Designing a minibinder against a Marivivens pyrophosphokinase

The target is 2-amino-4-hydroxy-6-hydroxymethyldihydropteridine pyrophosphokinase from Marivivens.

Target sequence: MFGCLSQVRIRSLMRRNVLIALGSNVTSLSSSPEQLLSESMDEISKSVGKIYFRSKNYRTPCFPAGAGPDFANAVIRVETELDIPGILEALHRIEADFGRVRTVRWGQRTLDLDLLAADDVVCPDEATLNQWINLSLDRQMAETPDQLLLPHPRLQDRAFVLVPMADVAPDWKHPILAKTVLEMLEQLPRDEIDQVVPIS

Starting binder sequence: MSLRYEQFALKAVPIFKKIYIGHGGKVTPELEKEMFKEFKKVYKEYLKAKGLNPDDYTDEEIYAEFLIFKKAFLNYMKKQ

The two are predicted to dock like this:
């Protein structure tokens, strides 16, 4: 009796925690980006898994500050039974659906959903991920990976990610850098952190 | 900000500055037409980077995003 039934129960306990970043540009032309983020979170809960924690929403500037639209940002922690390809497929579908709201010609809204981490998974491998983590700024802006990288290679360098990430997973430890979210956040310049403003 | 939108914005802003200066800082239909033409190219690269097919997006949909970006950009340039 330990064979088949035990293996099925072990497989049904194959759950993971994932951290997902949400971003939507701020616009006067349609409903608030905070509402779009909330609606996309509802769809994530149906398609991906249970949301255990939701960060505050934050307003963040485009770079250079003011040269493009501000964003609303959040991070969520989700427990899921999906494998990583299934998570990505669900997130891409939600992005496509919400990014193309069919109402009025003014109503298209940017929605970005980024998988930041899945427990301590390193993808594709430590050497490759280190190469991307250590890219110079110029290379970071010019190059796009052709494969999934986990944890996301930029998360340790972006206050608009780490600030909301600290709301939901302050003690999550980066499997390569061996630093918690709080430790990585404390290493950022204060003026960058201060640009990530909670929305009341 | 968004991890993928950041790359788009960093390409779009210098292009918009060049067009704005090249038109003497005068916001005209000709300036806006040139800006939209270049915005559309860079925005389609952003869509590809998200794993989306740019051909699924109409000019009207892209123009809506352009208006949002242009409003912020023009205010930024007036404050320079």
């Amino acid at each position: 009796m330990f064979g088949c039934l035990s293996q099925v129960r072990i497989r049904s306990l194959m759950r993971r925690n994932v951290l997902i970043a949400l971003g939507s540009n701020v616009t006067s032309l349609s409903s608030s980006p905070e509402q779009l983020l909330s609606e996309s979170m509802d769809e994530i809960s149906k398609s991906v898994g249970k949301i255990y924690f939701r960060s505050k929403n934050y307003r963040t500037p485009c770079f250079p500050a003011g040269a493009g639209p501000d964003f609303a940002n959040a991070v969520i922690r989700v427990e899921t039974e999906l494998d990583i390809p299934g998570i990505l497929e669900a997130l891409h579908r939600i992005e496509a659906d919400f990014g193309r709201v069919r109402t009025v010609r003014w109503g298209q809204r940017t929605l970005d959903l980024d998988l930041l981490a899945a427990d301590d998974v390193v993808c594709p491998d430590e050497a490759t991920l280190n190469q991307w983590i250590n890219l110079s700024l110029d290379r970071q802006m010019a190059e796009t990976p052709d494969q999934l990288l986990l944890p996301h290679p930029r998360l340790q360098d972006r206050a608009f990610v780490l600030v909301p990430m600290a709301d939901v997973a302050p003690d999550w430890k980066h499997p390569i850098l061996a630093k918690t979210v709080l430790e990585m956040l404390e290493q950022l310049p204060r003026d960058e952190i201060d640009q990530v403003v909670p929305i009341s | 900000m968004s991890l993928r939108y950041e790359q788009f914005a960093l390409k779009a802003v210098p292009i918009f500055k060049k067009i704005y200066i090249g038109h003497g800082g005068k916001v005209t239909p000709e300036l806006e037409k040139e800006m939209f033409k270049e915005f559309k190219k860079v925005y389609k690269e952003y869509l590809k980077a998200k794993g989306l097919n740019p051909d699924d997006y109409t000019d009207e949909e892209i123009y809506a995003e352009f208006l949002i970006f242009k409003k912020a950009f023009l205010n930024y340039m007036k404050k320079q």

All structures and outcomes described here are computed predictions, and none has been tested in an experiment.

Trial 1 makes the replacement E6Q in the binder's first helix, and it underperforms in silico. E6 forms a salt bridge with the target's R158. Glutamine still hydrogen bonds to that arginine and adds contact with target F63, but it has no charge, which suggests that the ionic pairing matters. The starting design remains the parent, the best design so far and the basis for the next trial.

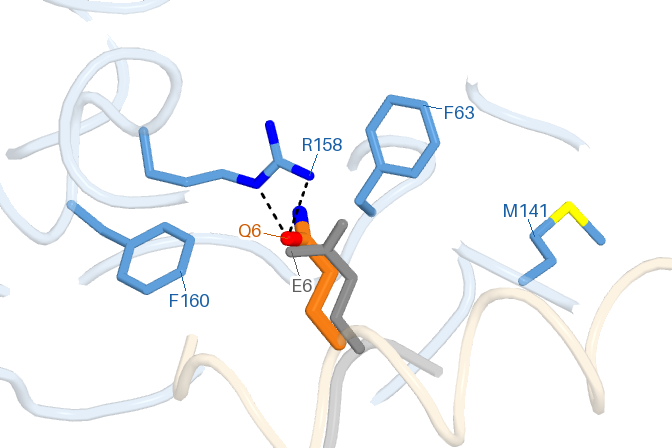
E6Q beside target F63, M141, R158 and F160, with the old side chain in gray, the new one in orange and target residues in blue. Here and below, any dashes link polar atoms that lie close in one sampled model; only those that persist from model to model count as bonds in the text.

Trial 2, L3D in the same helix, is predicted to be deleterious and is dropped. Leucine nestles among the target's D114, H152, F160 and V161. Aspartate gains a salt bridge with target R158 but leaves the hydrophobic F160 and V161. A new charge pair apparently cannot make up for the lost nonpolar packing.

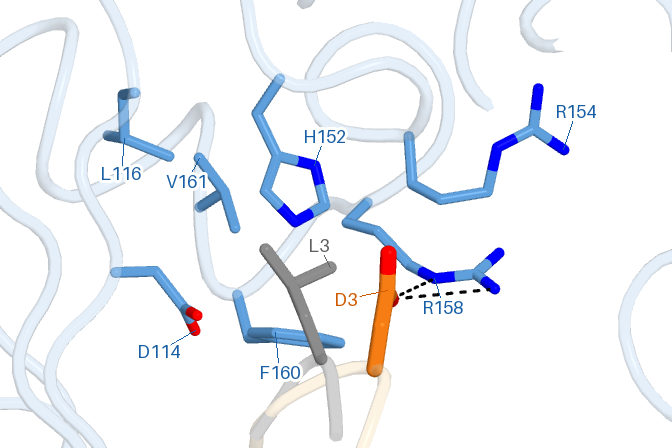
L3D among target H152, R154, R158, F160 and V161.

Trial 3 introduces M1W at the binder's N-terminus, and the calculation disfavors it. The backbone hydrogen bonds to target T60 and N73 survive, but the side chain trades target F71 for F63 and the binder shifts. A rigid indole may fit here less easily than flexible methionine, which stays.

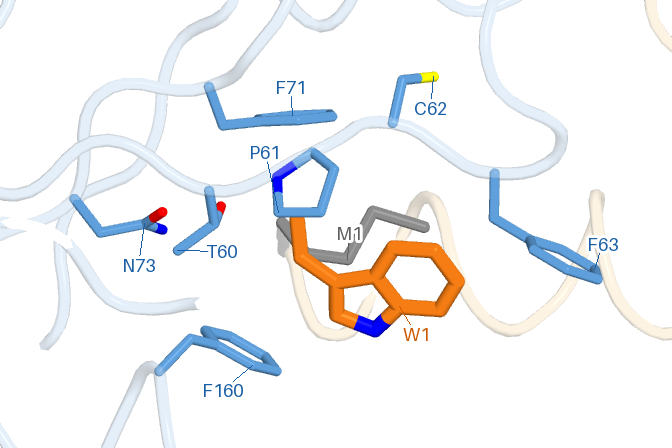
M1W with target T60, C62, F63, F71, N73 and F160.

In trial 4, L3F is expected to enhance affinity. Phenylalanine keeps all of leucine's partners and also reaches the target's R154 and R158. An aromatic ring can lie against arginine side chains as well as hydrophobic ones, so it plausibly fills this mixed pocket more completely. The L3F design becomes the parent.

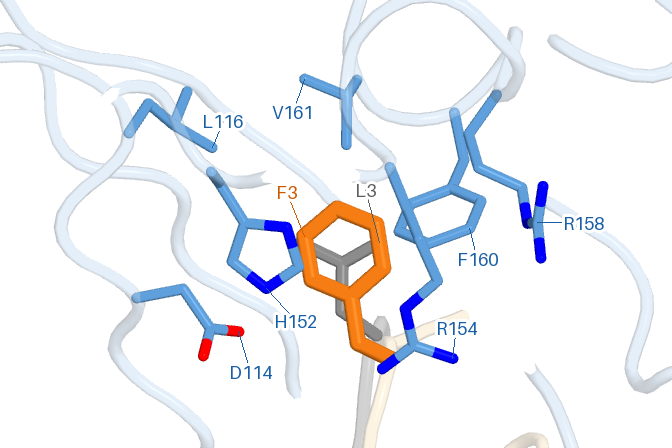
L3F among target H152, R154, R158, F160 and V161.

Trial 5 tests M1P, which is predicted to be neutral, so the parent stands. Proline retains contact with target F71 and F160 and the backbone hydrogen bond to N73, while giving up C62 and the bond to T60. New contacts from binder I68 and Y76 may offset those losses.

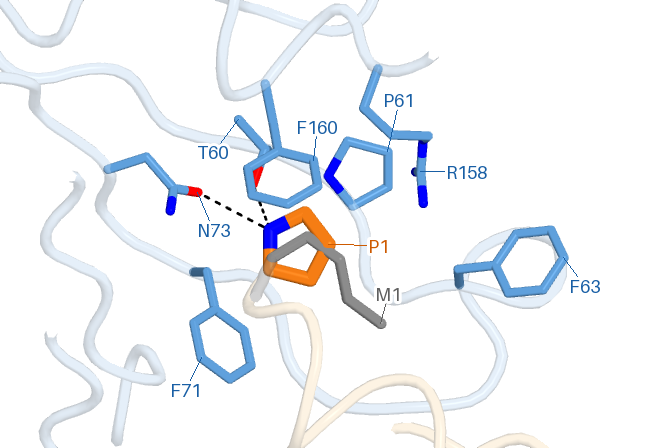
M1P beside target T60, F71, N73 and F160.

Trial 6 places Y57F in the loop between the binder's second and third helices, and it performs on a par with the parent in silico. Tyrosine only grazes target G99 and Q108, while phenylalanine rests against G99. The hydroxyl seems to contribute little in this pose, and the replacement is not kept.

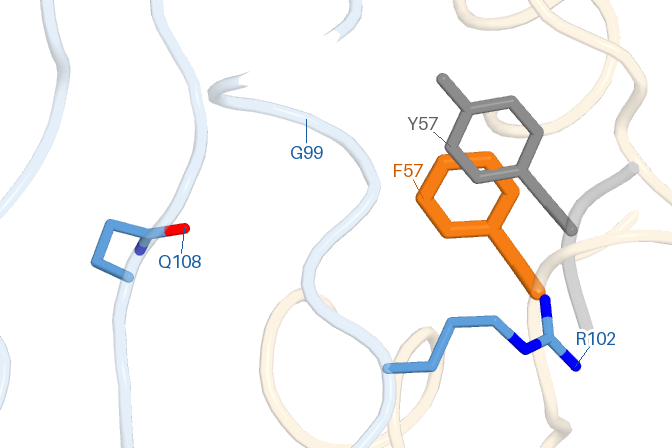
Y57F near target G99, R102 and Q108.

Trial 7, E61V in the third helix, is neither favored nor disfavored by the calculation. The glutamate sits at the fringe of the interface, just brushing target R102 and Q108. Valine finds a nonpolar partner in target V101, but this peripheral contact appears to count for little, and E61 stays.

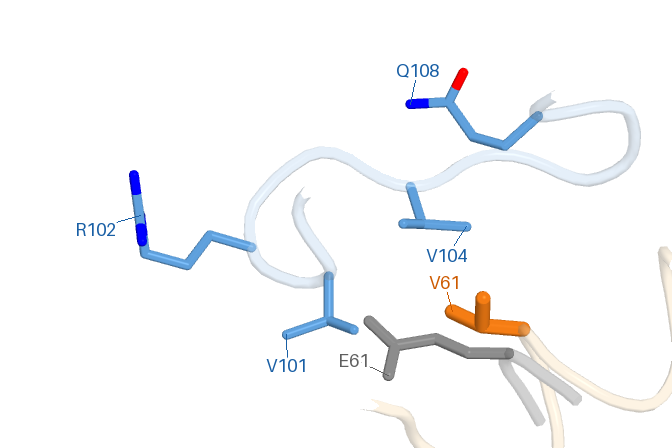
E61V near target V101, R102, V104 and Q108.

Trial 8 makes A72W farther along that helix and is predicted to be strongly deleterious. Alanine lies close against G68 and P69 in a target loop. Tryptophan meets P64 instead, and binder Y5 and V13 lose their contacts with target P69 and A67, respectively. There is probably too little room for so large a ring, and the parent keeps alanine.

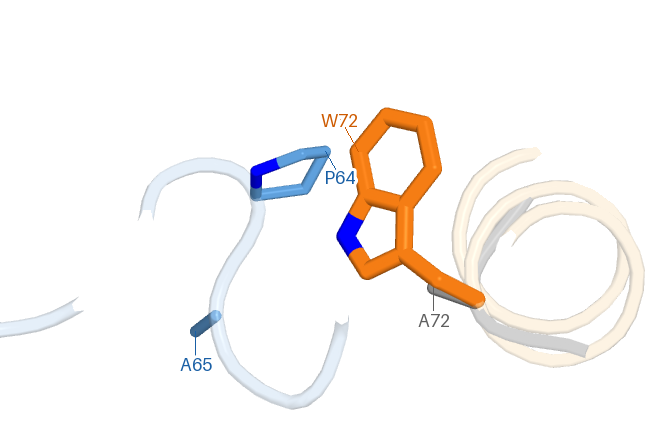
A72W beside target P64 and A65, with the old binder superimposed on the new pose.

Trial 9 brings L52F to the loop after the second helix, and it outperforms the parent in silico. Leucine touches target A96, whereas phenylalanine touches G99. The binder shifts, its R4 gaining a salt bridge with target D112 and its Q7 losing a hydrogen bond to the backbone of target Q140. The benefit may come from this repositioning more than from the ring's own contact. L52F joins L3F in the parent.

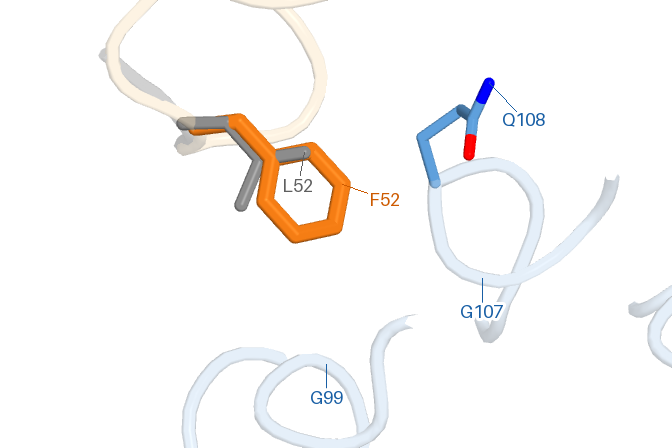
L52F near target G99, G107 and Q108, with the old binder superimposed on the new pose.

In trial 10, M1F is expected to reduce affinity and is discarded. Phenylalanine preserves the backbone hydrogen bonds but moves from target C62 and F63 to T60 and P61, while binder S2 and F3 each lose some packing. Since tryptophan also underperforms and proline is tolerated, the likely problem is aromatic bulk.

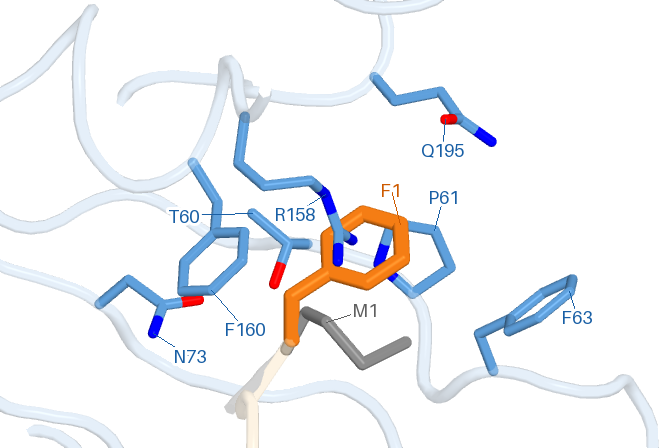
M1F with target T60, P61, F63, N73 and F160.

Trial 11 tries E61W, and the predicted effect is neutral. In this parent the glutamate has no stable partner, and even tryptophan only skims target V104, R105 and Q108. As with valine, the side chain seems too far out to matter, so the parent is unchanged.

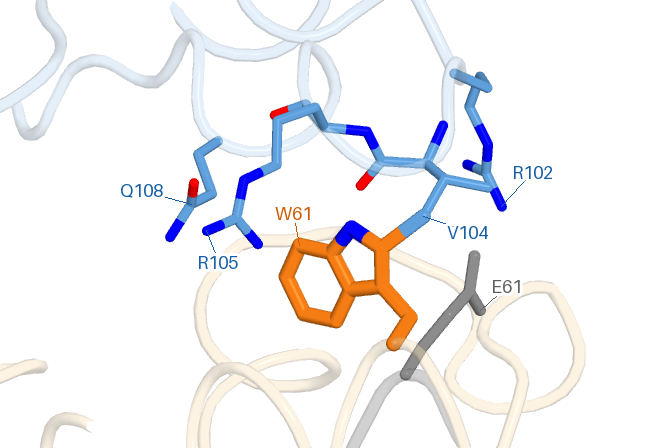
E61W near target R102, V104, R105 and Q108.

Trial 12 shortens a third-helix side chain with E65D, leaving expected affinity about the same. A salt bridge with target R109 gives way to contact with target W106 and a hydrogen bond to its backbone. The exchange looks roughly even and is not carried forward.

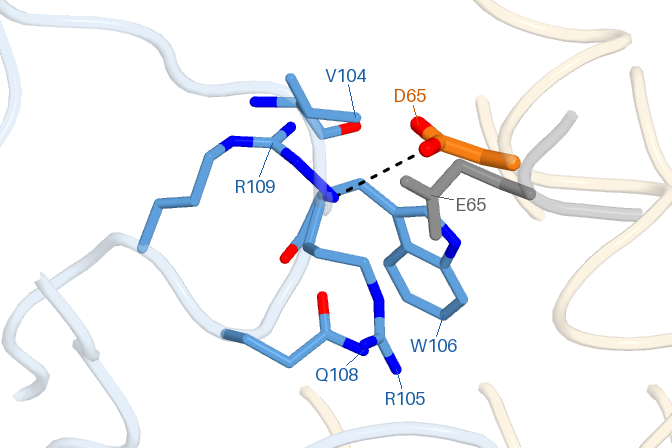
E65D beside target R105, W106, Q108 and R109.

For trial 13, A72S, the calculation shows no clear preference, and alanine is retained. The binder shifts, taking this position from target P64, G66 and A67 to G68 and P69. Serine is only a little larger than alanine, which probably lets it stay close to the loop in a way tryptophan cannot.

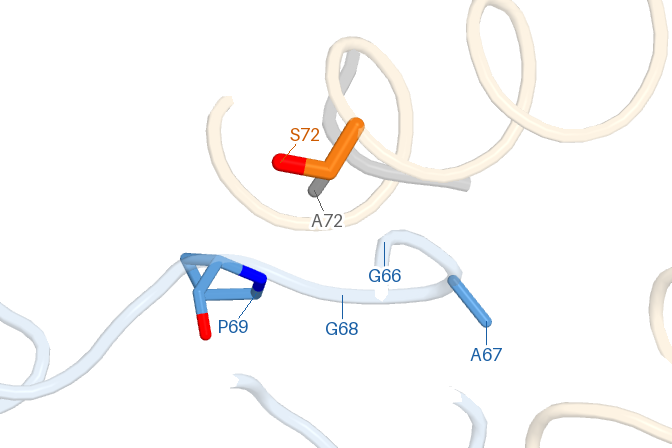
A72S with target G66, A67, G68 and P69, with the old binder overlaid on the new pose.

Trial 14 puts K50Y in the second helix and is predicted to be neutral. Lysine's salt bridge with target D112 becomes a hydrogen bond, and the ring adds contact with target T110. Elsewhere, binder R4 loses its salt bridge with target D114, while binder S2, Y5 and Q7 gain contacts. These changes seem to cancel, and K50 stays.

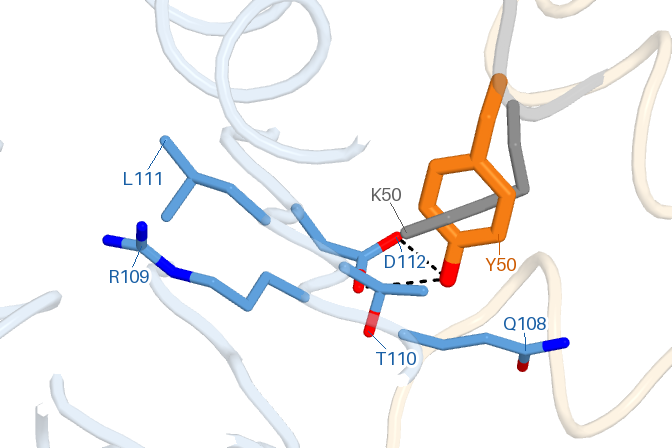
K50Y beside target R109, T110, L111 and D112.

Trial 15, Y5W in the first helix, is favored by the calculation. Tryptophan keeps tyrosine's contacts with target C62 and F71, gives up a hydrogen bond to the F63 backbone, and extends to N25 and A67. The binder also settles differently. Its K11 now hydrogen bonds to target A142 and T144, and its R4 releases target E95, L113 and D114, which binder K50 engages in this pose. Both the broader ring and the rearrangement may contribute. Y5W is carried into the parent.

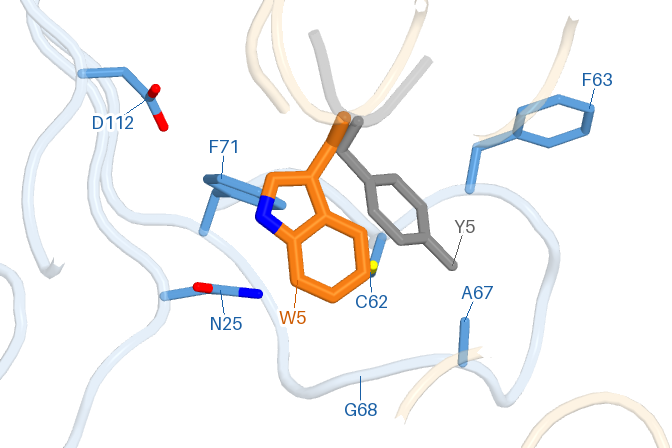
Y5W among target N25, C62, F63, A67 and F71.

Trial 16 makes K48R in the second helix, and it matches the parent in silico. Lysine and arginine both lie against target D146, and both offer a long, positively charged side chain. With no new interaction to separate them, the parent keeps lysine.

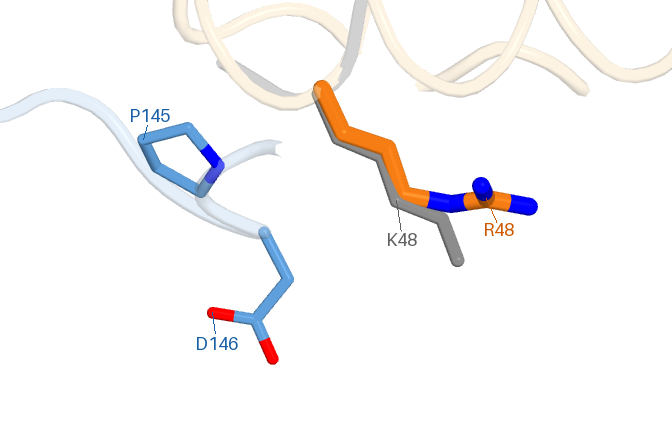
K48R next to target P145 and D146.

In trial 17, A72M underperforms in silico by a wide margin and is rejected. Alanine sits snugly against target A67, but methionine hardly engages it. Binder N75 also loses its packing against A67, and binder K50 loses its salt bridge with target D114. Taken with tryptophan and serine, this points to a size limit that even a flexible side chain cannot evade.

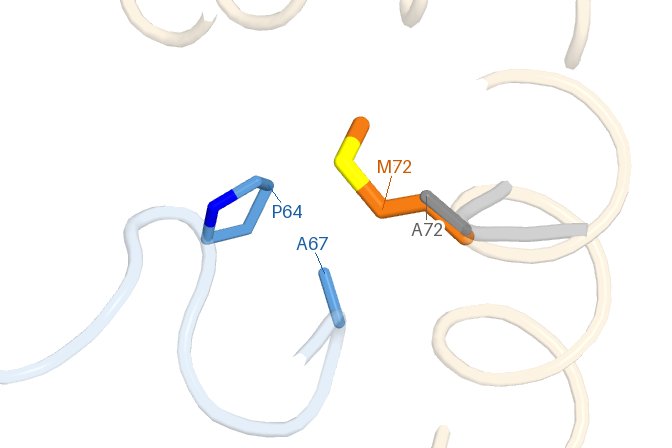
A72M beside target P64 and A67.

Trial 18 introduces Y46W in the second helix, and it is expected to reduce affinity. Tyrosine makes only glancing contact with target D112 and T144, whereas tryptophan leans on Q108 in a shifted pose. Binder R4 recovers its salt bridge with target E95, but binder W5 loses target N25 and A67, and binder K11 loses its hydrogen bond to target A142. The replacement seems to undo part of what Y5W brings, and it is not kept.

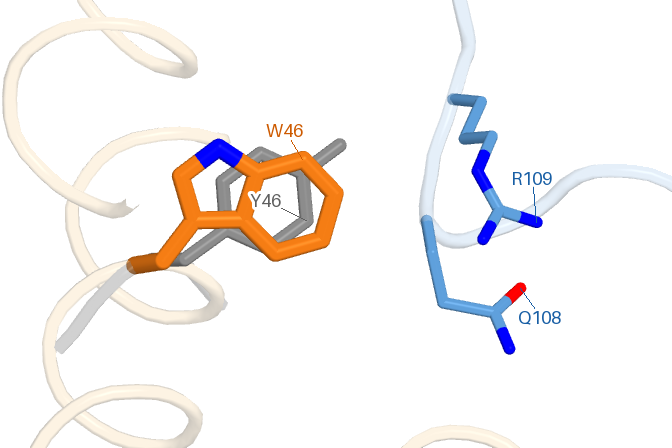
Y46W near target Q108 and R109, with the old binder overlaid on the new pose.

The best design overall comes from trial 15. It combines L3F, Y5W and L52F, and it far outperforms the starting design in silico, with a confidently predicted interface.

Final binder sequence: MSFRWEQFALKAVPIFKKIYIGHGGKVTPELEKEMFKEFKKVYKEYLKAKGFNPDDYTDEEIYAEFLIFKKAFLNYMKKQ

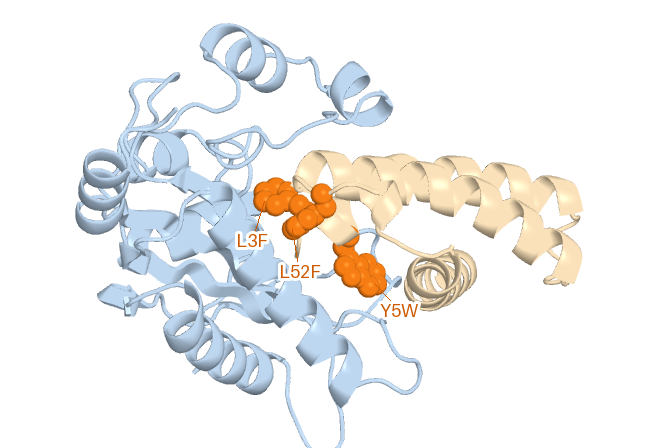
The whole final complex, with the target in pale blue, the binder in pale orange and the side chains from L3F, Y5W and L52F as orange spheres.

Against this target, the predictions favor a binder anchored by its N-terminus and first helix. Position 3 does best with phenylalanine, spanning the target's hydrophobic F160 and V161 and the nearby R154 and R158. Position 5 prefers tryptophan against target N25, C62, A67 and F71. Position 6 is better as glutamate than glutamine opposite target R158, and position 1 accepts methionine or proline, with its backbone hydrogen bonded to target N73.

Farther along, phenylalanine is favored at binder position 52, where it ends up against target L88 and H92. Binder R4 and K50 pair with the target's acidic E95, D112 and D114, although their partners vary with the pose and tyrosine at 50 is tolerated in an earlier parent. Position 72 calls for a small residue, alanine or serine, beside the target loop around A67. The replacements tried at binder positions 48, 57, 61 and 65 make little predicted difference.

The calculations argue against aspartate at position 3, loss of the charge at 6, aromatic rings at 1, tryptophan at 46 and, most strongly, large side chains at 72. They favor added aromatic surface at positions 3, 5 and 52, combined with a compact side chain where the third helix meets the target's loop.